Biochemist: The target is a bacterial response regulatory domain-containing protein: MKTILIVEDERAIAALLSTVLEDEGYRVVMATNGREGLTRLAESLPNLILCDVMMPLLDGIEMCRTLQTNPAYRSVPIVLMTAARRSFSRDHCNYATVLYKPFELDRLLETVAHLIGGTDS

The starting nanobody, numbered sequentially along the chain, is: EVQLVESGGGVVQPGRSLRLSCAASGFTIRYSYMHWVRQAPGKGLEWIGYIDSKGRTDYNPSLKSLVTISRDDSTNTLYLQMNSLRAEDTAIYYCAKEEYIISSYGYRAGLAYWGKGTLVTVSS

Computed backbone of the complex, before any changes:
């Protein structure tokens, strides 16, 4: 069973994503900001990170940059979620892809399945 | 571009069965919540049921013994099987895609994409 870390400070979005991804067969771990996200990563390694860019305390780009300094985390795909329509340098964060808000939920589900292959083991 | 095209409607005799199809394009039906809704002449919309992304279905209690919703992911097609048709089942039948839009402040949900409908007339 594959595990997804969701780093999202908006509770309604976090609850929706958790419910839907669990229905798809993933284990979900939640964090409400980048610092809590790093704490969860230190506890166990997920198969994918869904991370909102604009969060209080430690934003998603800063969290991603911190993760790139540790080889253990470099293989975990990171999907960024953001309203900002600007390019993000992969030199600062080697994210797998970006979901630009507003986006449809089924786009997120397709993205996750593409990156980590669902439940076919 | 999301498109939904219903087919399979027509004139049928009471007591017969009919299967409606909804061809979907512009999205993958597998990851969507899909609904069937009907509108009898001069009446409001009546929800028939849905199928979710895991293939689970739920139905209007007044119709659940008469209808079955299914889908074929390989052809991106939704189906409505109707049995033991009655005159009161005369209606335009629509398929609809449920939309969850995630924004900066939360999400919105609703039936945002509809087909043009297909007419079913139950008459002797």
């Amino acid at each position: 069973m594959k595990t997804i870390l969701i780093v999202e400070d908006e509770r309604a979005i976090a609850a929706l994503l958790s419910t839907v991804l669990e229905d798809e067969g993933y284990r979900v771990v939640m964090a409400t900001n980048g610092r809590e996200g790093l704490t969860r990563l230190a506890e166990s390694l997920p198969n994918l990170i869904l991370c909102d860019v604009m969060m209080p305390l430690l934003d998603g780009i800063e969290m991603c940059r911190t993760l790139q300094t540790n080889p253990a985390y470099r293989s975990v795909p990171i999907v960024l979620m953001t309203a900002a329509r600007r390019s993000f340098s992969r030199d600062h964060c080697n994210y797998a892809t970006v979901l630009y808000k507003p986006f449809e939920l089924d786009r997120l589900l397709e993205t996750v399945a593409h990156l980590i292959g669902g439940t076919d083991s | 571009e999301v498109q939904l095209v219903e087919s399979g409607g027509g004139v049928v005799q009471p007591g017969r069965s009919l299967r409606l199809s909804c061809a979907a394009s512009g999205f993958t039906i597998r990851y969507s919540y899909m609904h069937w809704v009907r509108q009898a002449p001069g009446k409001g919309l009546e929800w028939i049921g849905y199928i979710d992304s895991k293939g689970r279905t739920d139905y209007n209690p007044s119709l659940k013994s008469l209808v079955t919703i299914s889908r074929d992911d390989s052809t991106n097609t939704l189906y409505l099987q109707m049995n033991s048709l009655r005159a009161e089942d005369t209606a335009i039948y629509y398929c609809a895609k449920e939309e969850y839009i995630i924004s900066s402040y939360g999400y919105r949900a609703g039936l945002a994409y509809w087909g043009k409908g297909t007419l079913v007339t139950v008459s002797s």

Structural biologist: All the structures and binding effects here are computed rather than measured.

Biochemist: The first trial mutates the binder's Tyr107 to Leu. This CDR3 tyrosine rests against the target's helical residues Ala12 and Leu16. Where does the variant land relative to the parent sequence?

Structural biologist: Below it in predicted binding, so Tyr107 stays. No reliable arrangement of the complex emerges with leucine. It is hydrophobic too, but may lack the reach and broad face needed to cover that patch.

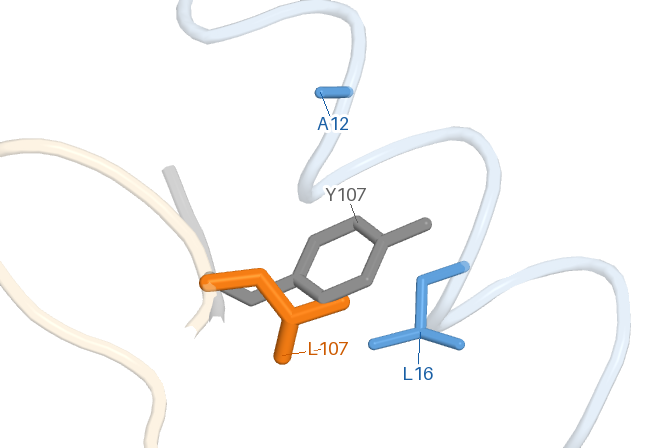
Binder Tyr107 to Leu, with the old side chain in gray, the new one in orange, and target Ala12 and Leu16 in blue. Each close-up shows one of several predicted models, with close polar atoms joined by dashes; some don't hold up in repeat predictions, and the text doesn't count them.

Biochemist: Tyr113, also in CDR3, only grazes the target's Glu104. Would ordering Tyr113 to Asn give me a better binder than I have now?

Structural biologist: No, the prediction is an equivalent binder, and the mutation isn't kept. Asparagine grazes Glu104 as well, which suggests the ring adds little at this edge of the interface.

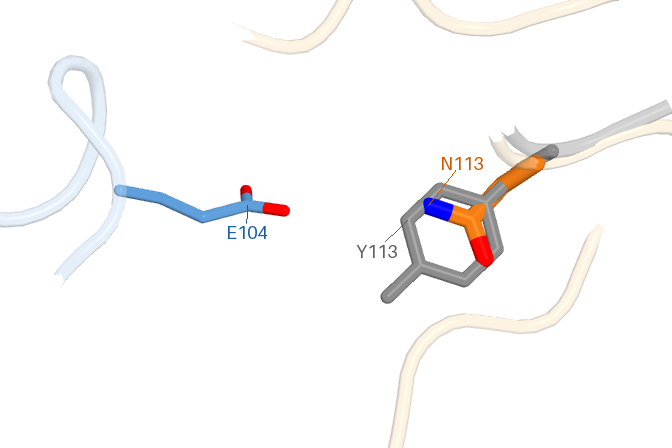
Binder Tyr113 to Asn, shown with target Glu104.

Biochemist: Ile101 in CDR3 lies against Glu104, in a target loop. Is Ile101 to Gly a neutral change for binding?

Structural biologist: No, it's predicted to be detrimental, and the binder's placement becomes uncertain. Glycine removes the side chain and makes the backbone more flexible, and either effect could unsettle this part of CDR3.

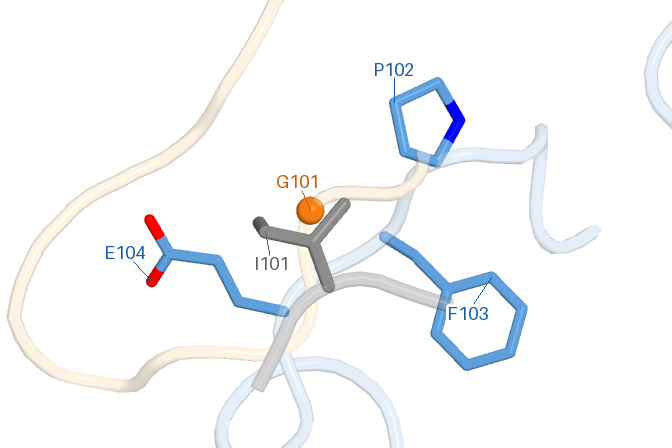
Binder Ile101 to Gly, shown with target Pro102, Phe103 and Glu104.

Biochemist: The binder's Glu99, in CDR3, presses against target Glu104, putting two negative charges close together. Where does Glu99 to Phe land?

Structural biologist: On par with the parent sequence in the predictions, so Glu99 remains. Phenylalanine hardly reaches Glu104, while binder Lys54 picks up contact with target Glu24. Relief from the repulsion may be offset by the lost packing.

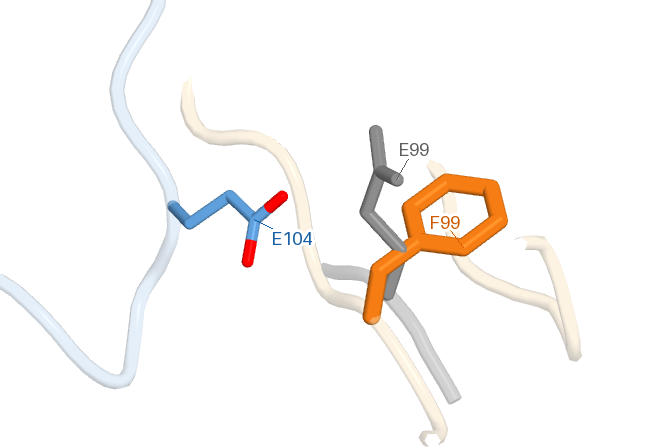
Binder Glu99 to Phe, shown with target Glu104.

Biochemist: Back to the binder's Ile101, which sits against target Glu104. Would Ile101 to Arg give me a better binder?

Structural biologist: No, an equivalent one is expected, so isoleucine stays. Arginine leans on target Pro102 instead. Elsewhere, binder Tyr100 gains a backbone hydrogen bond to target Glu104, and binder Lys54 and Ile102 meet target Glu24 and Leu16, respectively. Arginine's long carbon stem may stand in for isoleucine, but no salt bridge to Glu104 appears.

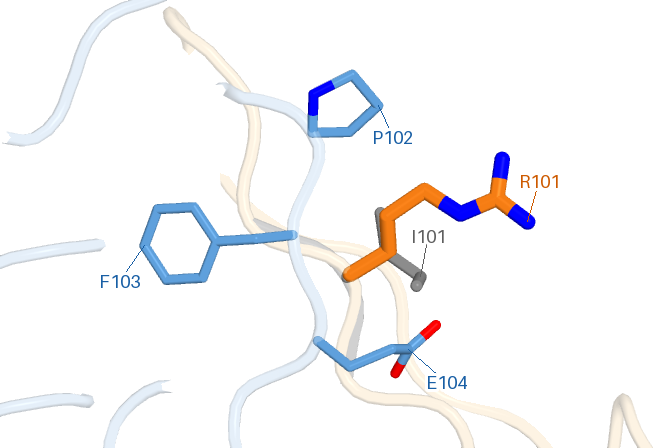
Binder Ile101 to Arg, shown with target Pro102, Phe103 and Glu104.

Biochemist: At the same contact with target Glu104, is binder Ile101 to Tyr neutral?

Structural biologist: No, it's computed to be harmful, and there is no dependable pose to inspect. Since arginine is tolerated, size alone is an unlikely explanation. A rigid ring may fit poorly against this target loop.

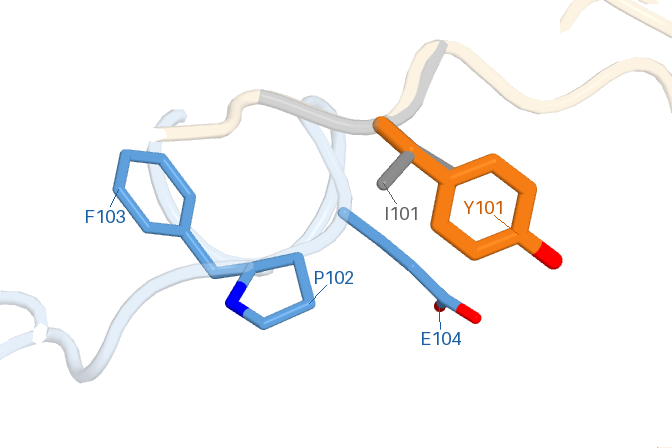
Binder Ile101 to Tyr, shown with target Pro102, Phe103 and Glu104.

Biochemist: And where does binder Ile101 to His land, again replacing the side chain next to target Glu104?

Structural biologist: Below the parent sequence in predicted binding, with the docking again unresolved. Both rings and glycine fare poorly, so I infer that this spot suits a nonaromatic stretch of carbon, which isoleucine and arginine both offer. Ile101 is retained.

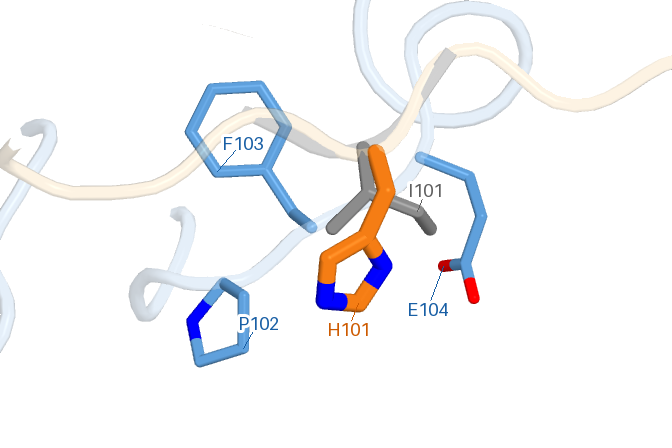
Binder Ile101 to His, shown with target Pro102, Phe103 and Glu104.

Biochemist: In CDR1, Tyr31 lies across Asp106, Leu109 and Glu110 on a target helix. Would ordering Tyr31 to Lys get me a better binder?

Structural biologist: No, a worse one is predicted, and its position on the target is unclear. A positive charge looks attractive beside two acidic residues, but lysine probably can't replace the packing surface of the ring.

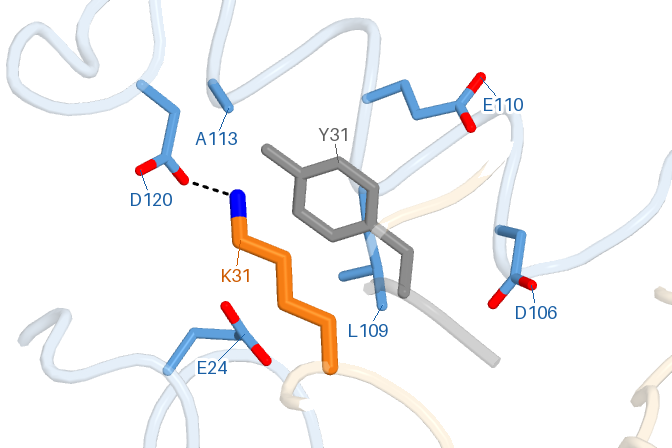
Binder Tyr31 to Lys, with target residues including Asp106, Leu109 and Glu110.

Biochemist: Is binder Tyr31 to Phe, against those same three target residues, a neutral change?

Structural biologist: No, it's predicted to be beneficial, and Phe31 enters the parent sequence. The ring keeps all three contacts and adds target Ala113, while binder Lys54 settles against target Glu24. Dropping the polar hydroxyl probably lets the ring sit more comfortably by the nonpolar Leu109 and Ala113.

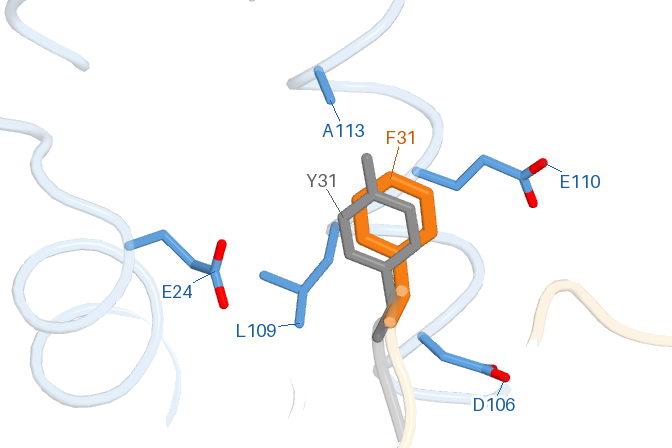
Binder Tyr31 to Phe, shown with target Glu24, Asp106, Leu109, Glu110 and Ala113.

Biochemist: Tyr100 in CDR3 touches target Leu16 and Leu105, and its backbone hydrogen-bonds to that of Leu105. Where does Tyr100 to Ile land relative to the new parent sequence?

Structural biologist: Above it in the predictions, so Ile100 is carried forward. It keeps both the backbone bond and the packing with Leu105, though it gives up Leu16. A beta-branched residue may favor the extended backbone that such pairing needs, but the contacts alone don't explain the gain.

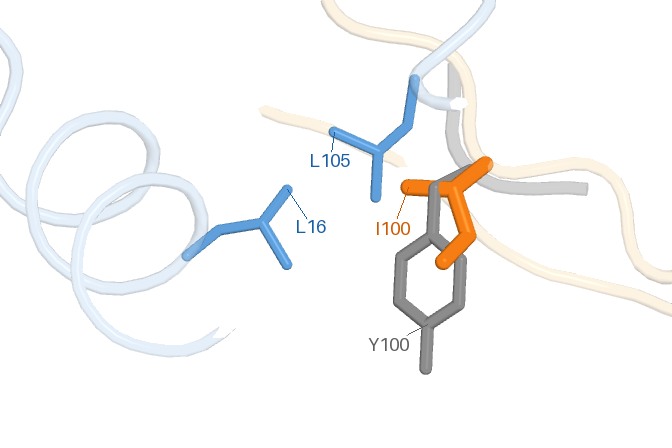
Binder Tyr100 to Ile, shown with target Leu16 and Leu105.

Biochemist: The binder's Tyr107 still covers target Ala12 and Leu16. Would Tyr107 to Gly give me a better binder?

Structural biologist: No, a weaker binder is expected. Glycine scarcely brushes Leu16, and binder Ile102 loses its contact with target Leu105. Together with the leucine result, this suggests the tyrosine both covers the helix and supports the neighboring CDR3 packing.

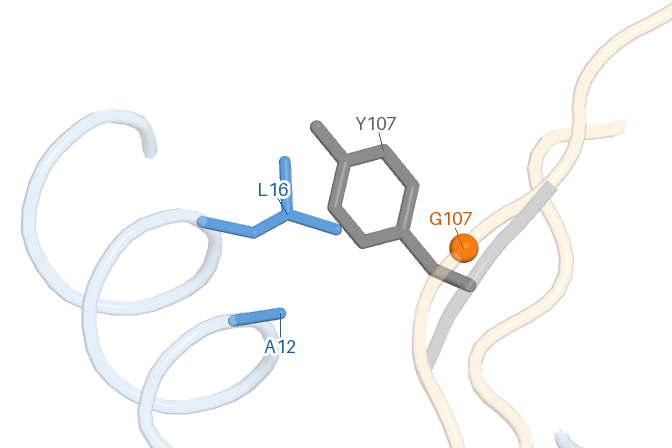
Binder Tyr107 to Gly, shown with target Ala12 and Leu16.

Biochemist: Ser32 in CDR1 makes a hydrogen bond to target Asp106. Is Ser32 to His neutral?

Structural biologist: No, it's predicted to be severely detrimental, and the complex can't be modelled with confidence. The likely trouble is that a bulky ring won't fit where the small hydroxyl reaches Asp106, so it loses the bond and crowds the interface.

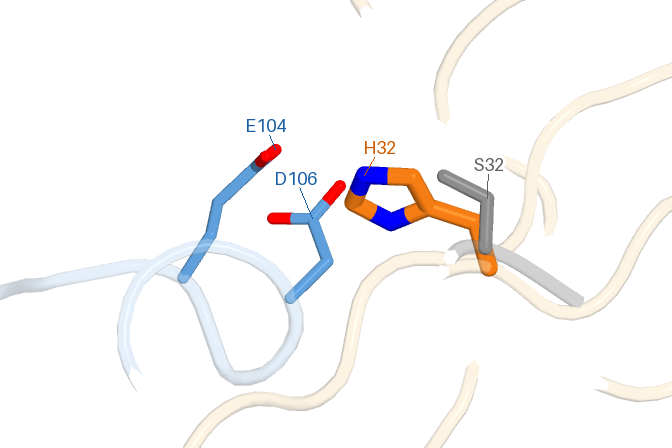
Binder Ser32 to His, laid onto the parent sequence's pose, with target Glu104 and Asp106.

Biochemist: The binder's Ser104, in CDR3, has only glancing contact with target Glu10, Ile13, Ala83 and Lys101. Where does Ser104 to Leu land?

Structural biologist: Level with the parent sequence in computed binding, so serine stays. Leucine skims the same residues. Extra hydrophobic surface generally helps when it gets buried, and here it apparently finds no pocket.

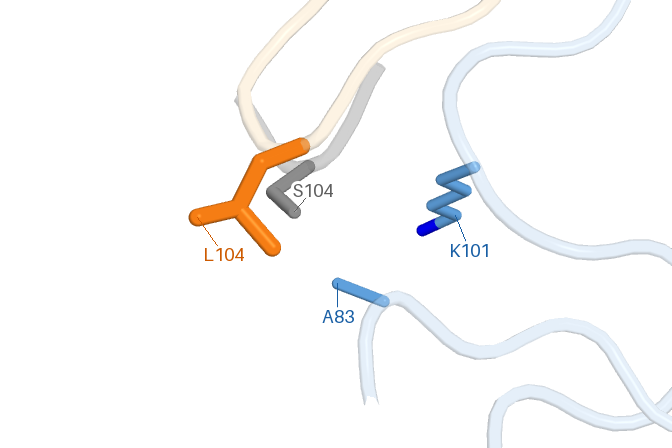
Binder Ser104 to Leu, shown with target Ala83 and Lys101.

Biochemist: Asp52 in CDR2 sits near another negative charge, the target's Asp23. Would ordering Asp52 to Arg give me a better binder?

Structural biologist: Yes, a far better one by prediction, and Arg52 joins the parent sequence. It forms a salt bridge with Asp23, and its neighbors rearrange. Binder Ser53 now touches Asp23, binder Lys54 leaves Asp23 and hydrogen-bonds to the backbone of target Glu24, and binder Arg56 loses its own bridge to Asp23. Turning repulsion into attraction probably outweighs those losses.

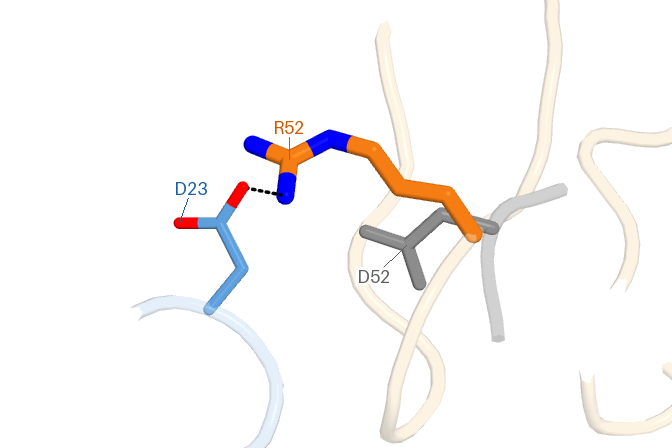
Binder Asp52 to Arg, shown with target Asp23.

Biochemist: The binder's Phe31 now rests on target Asp106, Leu109, Glu110 and Ala113. Is Phe31 to Arg a neutral change?

Structural biologist: No, predicted binding falls sharply. Arginine holds on to Leu109 alone. Binder Lys54 also loses its bond to the backbone of target Glu24, and binder Lys97 loses its salt bridge to target Glu104. As with lysine, the site seems to need a ring more than a complementary charge.

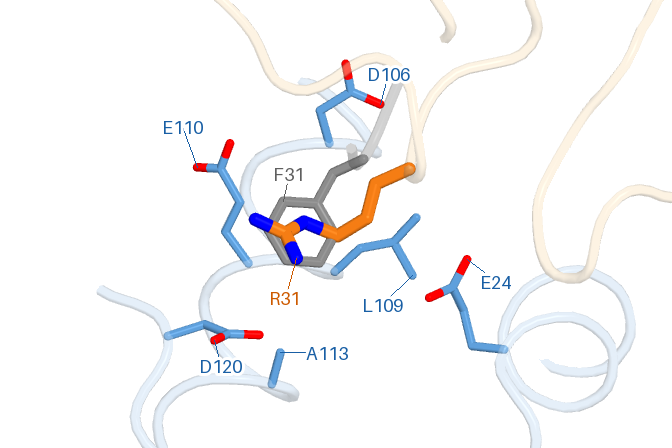
Binder Phe31 to Arg, with target residues including Asp106, Leu109, Glu110 and Ala113.

Biochemist: Glu98 in CDR3 makes only marginal contact with target Glu104. Where does Glu98 to Asp land?

Structural biologist: Below the parent sequence in the predictions, so glutamate stays. Aspartate is just as peripheral, and binder Arg56 even regains its salt bridge to target Asp23, so the contacts don't account for the drop. The shorter side chain might support the shape of CDR3 less well.

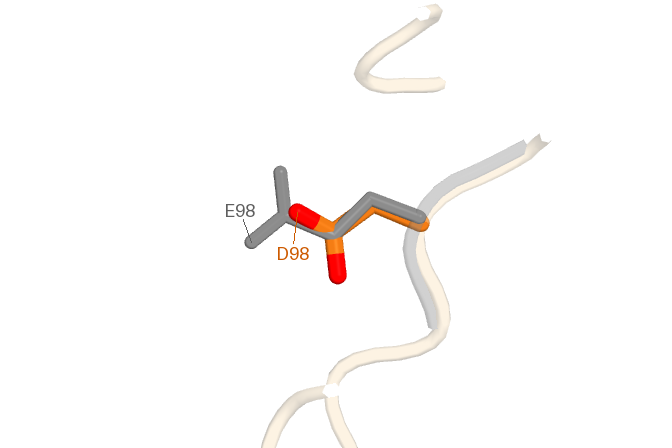
Binder Glu98 to Asp, with no target residue close enough to be drawn.

Biochemist: Arg30 in CDR1 forms a salt bridge with target Glu24. Would Arg30 to Thr give me a better binder?

Structural biologist: No, a worse one is predicted, so Arg30 stays. Threonine makes no consistent contact with the target, and binder Ser53 stops packing against target Asp23. Short and uncharged, threonine can't replace the salt bridge, which probably explains the loss.

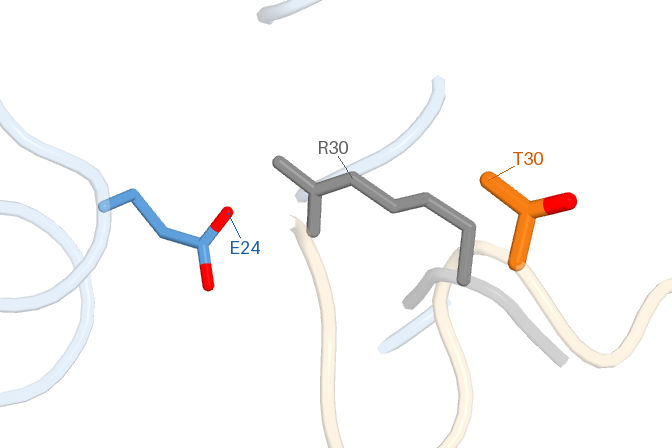
Binder Arg30 to Thr, shown with target Glu24.

Biochemist: Which design comes out best overall?

Structural biologist: The one carrying Tyr31 to Phe, Asp52 to Arg and Tyr100 to Ile. It is predicted to bind far better than the start, with a confidently modelled interface. Its sequence is: EVQLVESGGGVVQPGRSLRLSCAASGFTIRFSYMHWVRQAPGKGLEWIGYIRSKGRTDYNPSLKSLVTISRDDSTNTLYLQMNSLRAEDTAIYYCAKEEIIISSYGYRAGLAYWGKGTLVTVSS

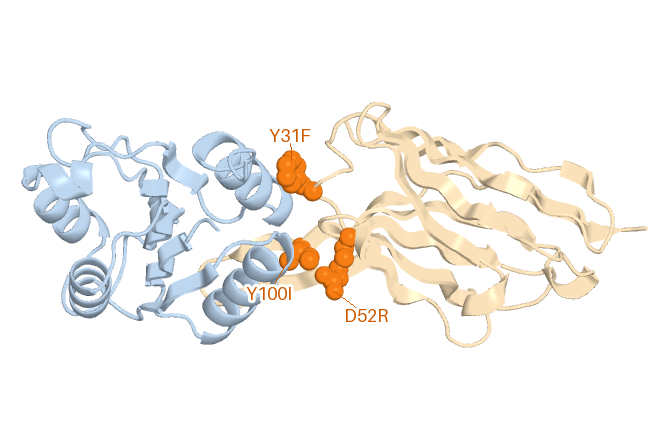
The whole final complex, with the target in pale blue, the binder in pale orange, and side chains that differ from the start as orange spheres.

Biochemist: So what does this target want from a binder?

Structural biologist: The predictions favor hydrophobic packing flanked by positive charges. In CDR3, Ile100 and Ile102 pair their backbones with target Leu105 and Phe103, and Ile102 also packs against both, along with target Ile13 and Leu16. Binder position 100 does better with isoleucine than tyrosine, 101 accepts isoleucine or arginine, and 107 favors tyrosine to cover target Ala12 and Leu16.

In CDR1, they favor a nonpolar aromatic ring at 31 against the target helix bearing Leu109 and Ala113, and a small hydrogen-bonding serine at 32 facing target Asp106. Positive charge belongs where it can form a salt bridge: binder Arg30 with target Glu24, binder Arg52 with target Asp23, and binder Lys97, which no trial varies, with target Glu104 and Asp106.

On the binder, the predictions argue against an acidic residue at 52, positive charge at 31, bulk at 32, glycine or aromatic rings at 101, and shorter side chains at 30, 98 or 107. The mutations tried at 99, 104 and 113 make little predicted difference.